# Nanobody substitutions against an HK97-gp10 family protein

The target was a putative phage morphogenesis protein of the HK97-gp10 family from Peptostreptococcaceae, possibly a single domain of it.

Target sequence: MEIKITSDAEKILKKFNNTATVEKDVSKLVKDTLYNIEKDAKRDCPVDTGRLRGSITTNIISTYSGEVGTNVEYADYVNSGTRYQEAQPYFDSAVENNEDKFNDTLDEIIERLLE

Starting nanobody (VHH), numbered sequentially rather than by an antibody scheme: QVQLVESGGGLVQAGGSLRLSCAASGNLRSFSIVGWYRQTPGSQRELVATIVRVRGRFAGNTNYVDSVKGRFTISGDNAKNTVYLQMSSLKPEDTAVYYCNLARLSLRSGGLEEYWGQGTQVTVSS

Modelled complex:
């Protein structure tokens, strides 16, 4: 499971023709958001799955790109459930908890650039 | 999800004018880049014009491909969530299918969400 902010965001941001300030502020927003999702996912991860909790990691790939997730094989079953196991959406909830702030902060960054 | 509905295409004489409309609906969120692309058969879609939407409003920041500067104007109507492309001094080389596009950042979709309209044909006769 992973959240990925990719190089395609770069295409959108290049349309502003003001890259230095945008790069710094958006890069910080990406990093802060991914680390907060990691923190929330670890906090909400079911107790007794120390392997799953410990496996939730963040990897910063580039200025506008990073990912948070886990490659533990049962992670999806815990988060989304199965026909035999009720969902415990620790990862989806972590993403949901951070979406509004990400969008609000992005708006602030873009508004300052456009002034 | 977002839906984009284009209108206003048609046949026009060289030197004439048309206005394309793109009505946007659904969960538009606060930040996006909305714009127009065009495509002729056998070619890739070409960017024509974009406008920034921030805090749920069209911000007036626009970009144009060089070949349409001074002839085309992109604008937005916040009350209708509609983007317009006013095309004037039309040339036969402007003949294409015109597509509305909305692009934005998303934590869930690999970072980019894009939505396209169905396309509207613009034909400029000599």
């Amino acid at each position: 499971m992973e959240i990925k902010i990719t190089s395609d965001a770069e295409k959108i941001l290049k349309k502003f023709n003001n890259t230095a300030t945008v790069e710094k502020d958006v890069s910080k927003l990406v990093k802060d958001t991914l680390y907060n999702i990691e923190k929330d996912a670890k906090r909400d991860c079911p107790v007794d799955t120390g392997r799953l909790r410990g496996s939730i990691t963040t990897n910063i790939i580039s200025t506008y790109s990073g990912e948070v997730g886990t490659n533990v094989e049962y992670a999806d079953y815990v988060n989304s459930g199965t026909r035999y196991q009720e969902a415990q959406p620790y990862f989806d909830s972590a993403v949901e908890n951070n979406e509004d702030k990400f969008n609000d902060t992005l708006d602030e960054i873009i508004e300052r650039l456009l002034e | 999800q977002v839906q984009l509905v284009e209108s206003g295409g048609g046949l026009v004489q060289a030197g004439g004018s048309l206005r394309l409309s793109c009505a946007a609906s659904g969960n538009l969120r606060s930040f996006s880049i909305v714009g127009w692309y065009r495509q002729t058969p056998g070619s890739q879609r070409e960017l024509v014009a974009t406008i920034v939407r921030v805090r749920g409003r069209f911000a007036g920041n626009t970009n144009y491909v060089d070949s349409v500067k001074g002839r085309f104007t992109i604008s937005g109507d916040n009350a209708k969530n509609t983007v317009y492309l006013q095309m004037s001094s039309l040339k036969p080389e402007d003949t294409a299918v015109y597509y509305c596009n909305l692009a934005r950042l998303s934590l869930r979709s690999g970072g980019l969400e894009e939505y396209w309209g169905q396309g509207t044909q613009v034909t400029v006769s000599s």

The site was largely helical, with hydrophobic target residues such as I12, F16, F102, I110 and L114 bordered by acidic ones. All structures and binding effects here were computed rather than measured, and may be mistaken. Each variant was compared with its parent, the best design up to that point.

## CDR1 and the CDR3 loop

S30→H replaced a CDR1 serine that hydrogen-bonded to target D107. In silico, it looked like an upgrade, and it became the parent. Histidine kept the bond and also rested against target N103 and D107, suggesting that its ring added contact area without giving up polarity.

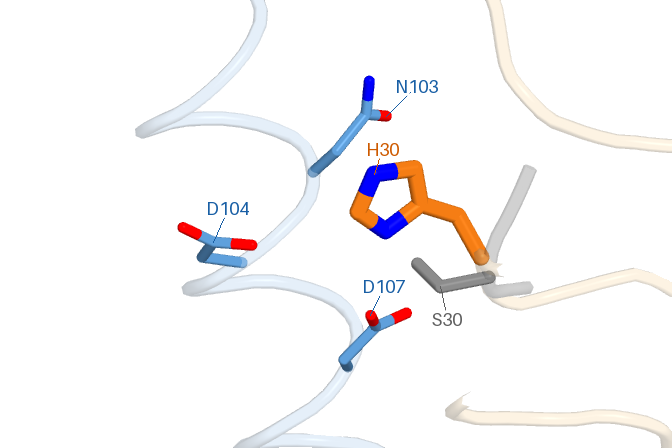
Binder S30→H beside target N103, D104 and D107, with the old side chain gray, the new one orange and target residues blue. Only one of the repeated predictions is pictured each time, with dashes for its possible hydrogen bonds; the text follows the consensus of the predictions, so the two can differ.

S109→A changed a CDR3 residue with no lasting target contact. Once it was introduced, predicted binding tightened, and it was carried forward. Alanine made no steady contact either, but binder G110 gained a backbone hydrogen bond with target D8, and binder L107 reached target I37. The benefit probably came indirectly, through the loop's shape.

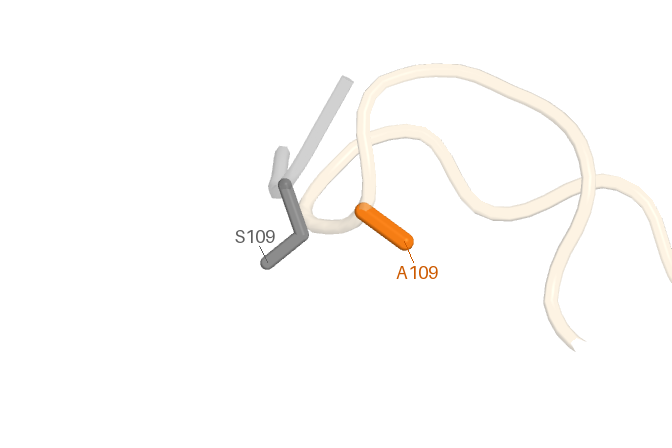
Binder S109→A, with no target residue near enough to draw.

H30→S and G110→L together removed the histidine lying on target N103 and D107 and the CDR3 glycine paired with target D8. Predicted affinity fell sharply, so the parent stayed. Serine only grazed the histidine's partners, while leucine lost the backbone bond and merely brushed target K4 and T6. Either change could have contributed.

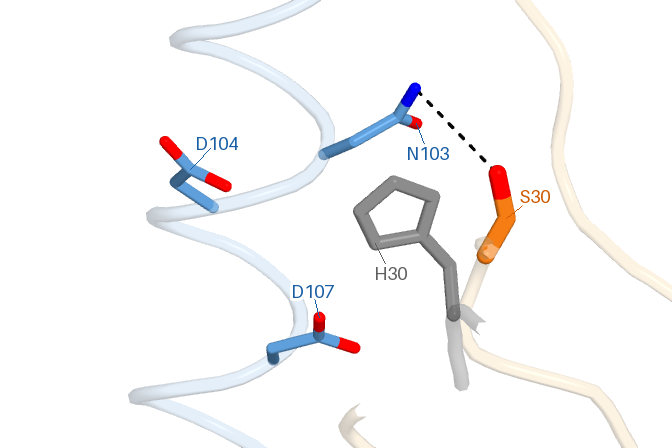
Binder H30→S beside target N103, D104 and D107.

L107→H and G111→R altered a CDR3 leucine nestled against target T33, I37, E99 and F102, and a glycine that skimmed target D8. The pair was predicted to be a major setback and was dropped. Histidine touched target V95, E99 and F102 but not T33 or I37, arginine gained little, and binder R108 lost its salt bridge to target E99. A polar ring may have suited this mostly hydrophobic pocket poorly.

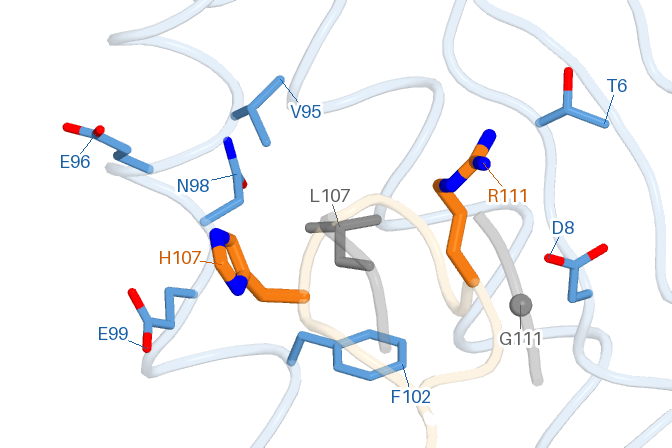
Binder L107→H and G111→R with target T6, D8, V95, E96, N98, E99 and F102.

## CDR2 and the target's C-terminal helix

V52→I and R53→L changed a CDR2 valine lying against target F16 and L114, and an arginine without a steady partner. In the modelled complex this variant enhanced affinity, and it became the parent. Isoleucine additionally reached target L113, while leucine only grazed target I110. Nearby, binder S32 met target I110, binder A59 met target L114, and binder N61 bonded to the backbone of target L113. Fuller coverage of this hydrophobic patch was a plausible cause, though neither substitution could be credited alone.

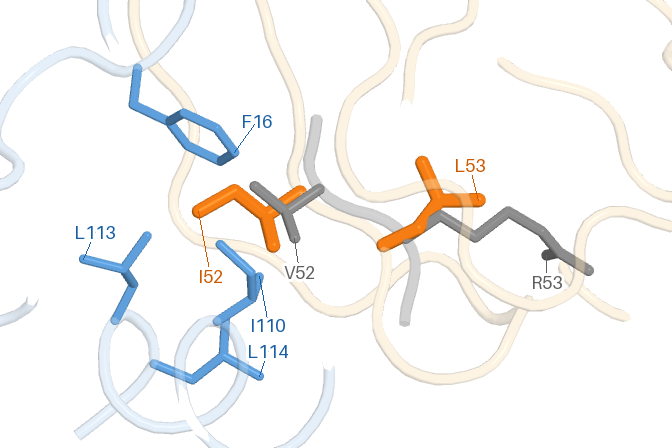
Binder V52→I and R53→L with target F16, I110, L113 and L114.

R55→T removed a CDR2 arginine that leaned on target D107 and formed a salt bridge with target E111. Computationally it looked like a wash, and the parent was kept. Threonine lost the bridge and scarcely reached target D107. The ion pair may have been worth little, as is common where water competes for the charges.

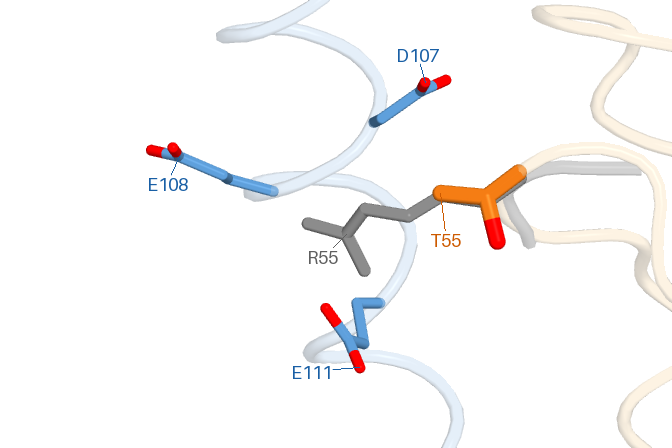
Binder R55→T beside target D107, E108 and E111.

## CDR3 and its hydrophobic pockets

L105→F and L107→Y put aromatics in place of CDR3 leucines. The first had touched target A9, I12, F102 and L106, and the second target I5, T33, I37, V95, E99 and F102. With both introduced, predicted binding became much weaker, and they were discarded. Phenylalanine traded target I12 for I5, while tyrosine bonded to the backbone of target V95 but lost I5 and I37. The backbone bond of binder G110 shifted from target D8 to T6, suggesting that the larger rings displaced the loop.

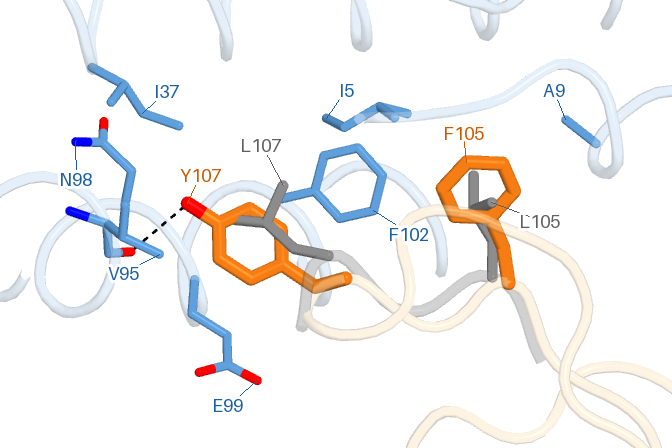
Binder L105→F and L107→Y with target I5, A9, I37, V95, N98, E99 and F102.

S106→G removed a CDR3 side chain that only brushed target F102. Predicted affinity went down, and serine was retained. Glycine made no steady contact, binder L107 lost target I5 and I37, and binder G110 lost its bond to target D8. Added flexibility between the leucines may have loosened the loop.

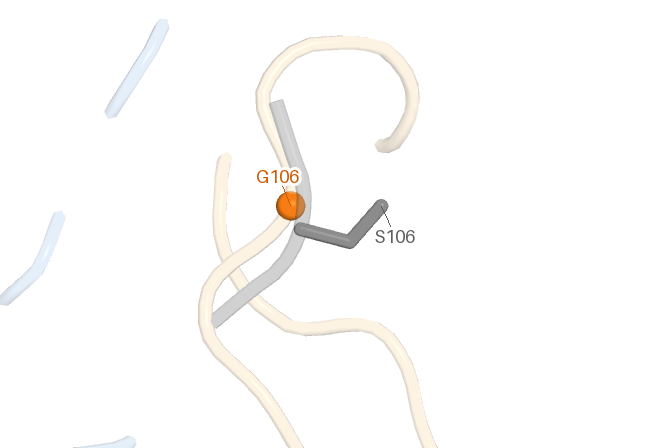
Binder S106→G, with no target residue near enough to draw.

L105→H and G110→S replaced the leucine against target A9, I12, F102 and L106 and the glycine bonded to target D8. The models indicated a setback, leaving the parent in place. Histidine kept those neighbors and hydrogen-bonded to target S7, while serine's backbone bonded to target K11 instead of D8. Binder L107 lost target T33, I37 and F102, so the new polar bonds apparently did not repay the disturbed packing.

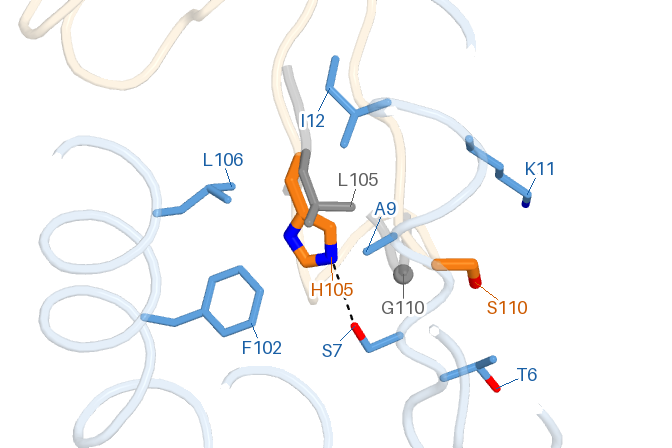
Binder L105→H and G110→S with target T6, S7, A9, K11, I12, F102 and L106.

## CDR1 and CDR3 across the site

S32→T added a methyl group to a CDR1 serine resting on target I110. The change was affinity-neutral in the computed complex and was not adopted. Threonine kept the same partner, while binder I52 lost target L114. The methyl seemed to find nothing useful to fill.

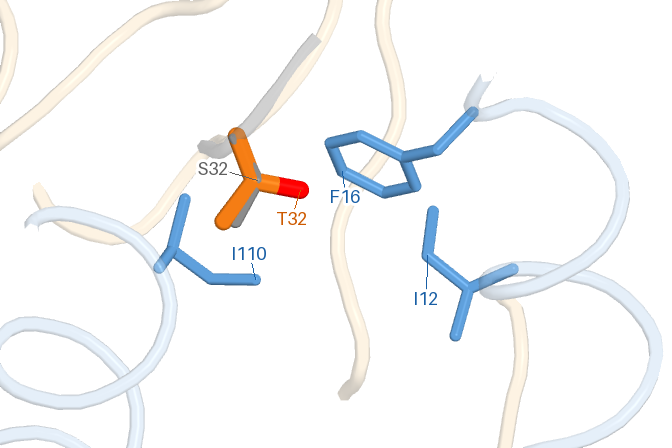
Binder S32→T beside target I12, F16 and I110.

R108→G removed the CDR3 salt bridge to target E99. In silico this was a severe downgrade, and arginine stayed. Glycine formed a backbone bond with target T6, but binder S32, A103 and L105 lost target I110, K15 and I12, respectively. Both the missing charge and a more mobile backbone could have mattered.

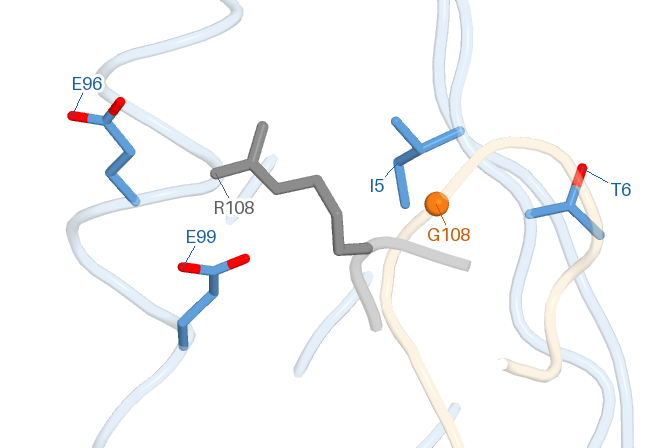
Binder R108→G with target I5, T6, E96 and E99.

I52→V and L107→K shortened the CDR2 residue against target F16, L113 and L114 and put a charge in the leucine's pocket around target I37 and F102. The variant was predicted to bind far more weakly and was set aside. Valine lost target L113, and lysine only skimmed target E99, F102 and N103. The cost of burying a charge probably kept lysine out of the pocket, although the reversion at binder position 52 may also have hurt.

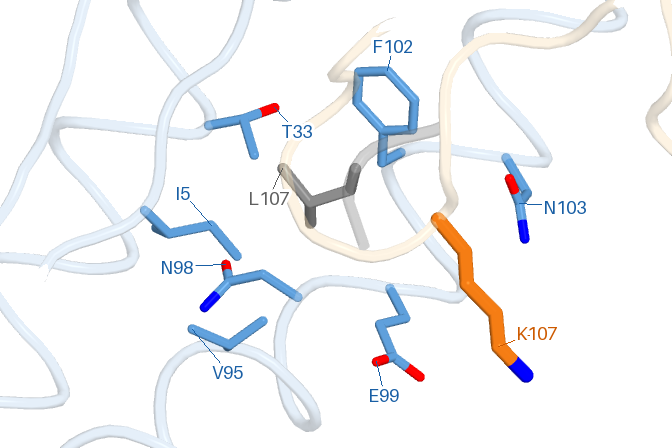
Binder L107→K with target I5, T33, V95, N98, E99, F102 and N103.

I33→M exchanged a CDR1 isoleucine that sat against target K15 and F16. Modelled affinity declined, so the parent stood. Methionine kept both partners, but binder N101 and A103 lost their contacts with target K15. The longer, more flexible chain may have unsettled the arrangement around that lysine.

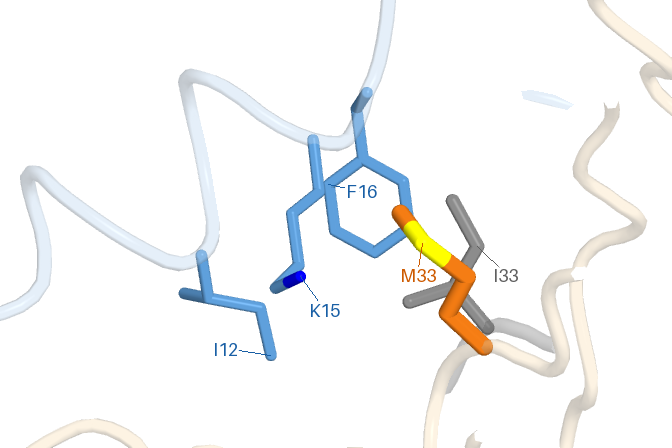
Binder I33→M beside target I12, K15 and F16.

H30→N and L107→W replaced the histidine that touched target N103 and bonded to D107, along with the leucine in the target's I37 and F102 pocket. A large setback was predicted, and neither was kept. Asparagine retained target N103 but lost the bond. Tryptophan reached target S7 and L34 while giving up V95 and E99, and binder G110 lost target D8. The bulky ring may have gained its contacts at the expense of the loop's fit.

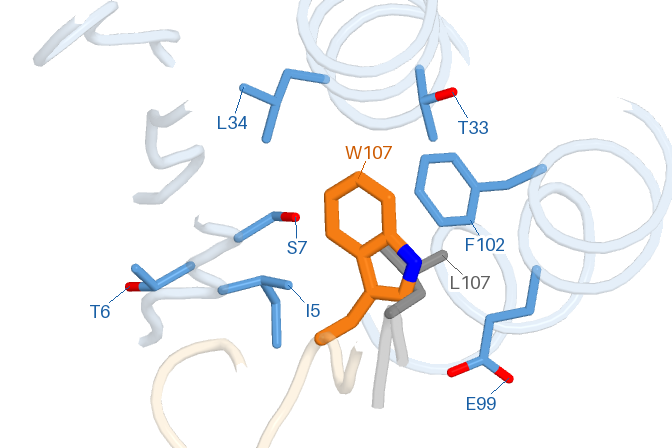
Binder L107→W with target I5, T6, S7, T33, L34, E99 and F102.

N101→K changed a CDR3 asparagine hydrogen-bonded to target K15. In the modelled complex it greatly reduced affinity, and it was rejected. The new lysine sat close to target K15, and binder A103 lost contact with that residue. Replacing a hydrogen bond with repulsion between positive charges was the likely cause.

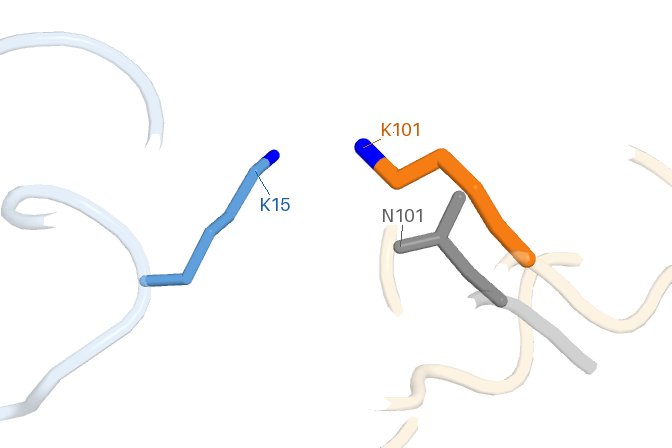
Binder N101→K beside target K15.

G110→L and E113→D changed the glycine bonded to target D8 and a CDR3 glutamate with no steady contact. Computationally this was a steep downgrade, and the parent remained. Leucine only grazed target T6 and D8, aspartate found no partner, and binder L107 lost target I5 and I37. Every replacement of binder G110 had lost the D8 bond, suggesting that glycine's backbone freedom mattered, though it was never changed alone.

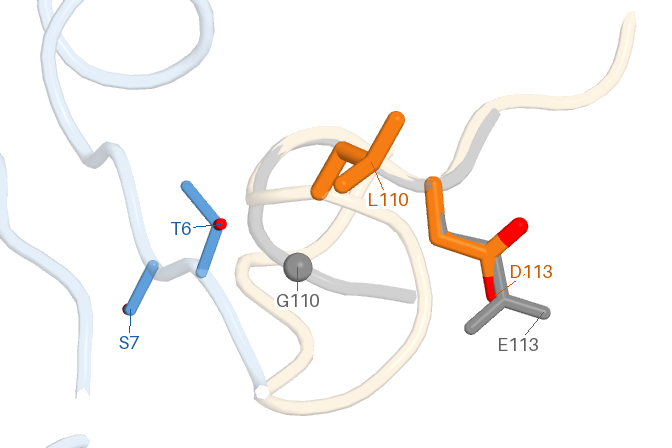
Binder G110→L and E113→D with target T6 and S7.

## The resulting interface

The best design carried S30→H, V52→I, R53→L and S109→A. Its predicted binding was far better than that of the starting nanobody, and its interface was modelled with confidence.

Final sequence: QVQLVESGGGLVQAGGSLRLSCAASGNLRHFSIVGWYRQTPGSQRELVATIILVRGRFAGNTNYVDSVKGRFTISGDNAKNTVYLQMSSLKPEDTAVYYCNLARLSLRAGGLEEYWGQGTQVTVSS

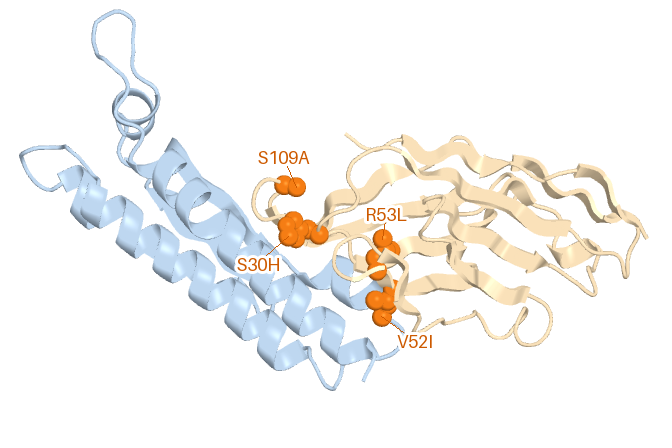
The whole final complex, with the target pale blue, the binder pale orange and side chains that differ from the start as orange spheres.

The predictions favored leucines at binder positions 105 and 107, covering the target's hydrophobic surface around I12, I37 and F102. Variants with aromatic, polar or charged replacements there all fared worse, although each carried another substitution. The surrounding binder loop did best with S106, A109 and a G110 able to pair with the backbone of target D8. Isoleucine was favored at binder position 33, against target K15 and F16, and at position 52, together with binder L53, near the target's C-terminal helix.

Among polar contacts, the predictions favored binder H30 at target D107, a neutral hydrogen-bonding partner at binder position 101 for target K15, and binder R108 facing target E99. Binder positions 32 and 55 tolerated threonine without gain. They argued against a positive charge beside target K15, new glycines at binder positions 106 or 108, and extra bulk that shifted CDR3 out of its pockets.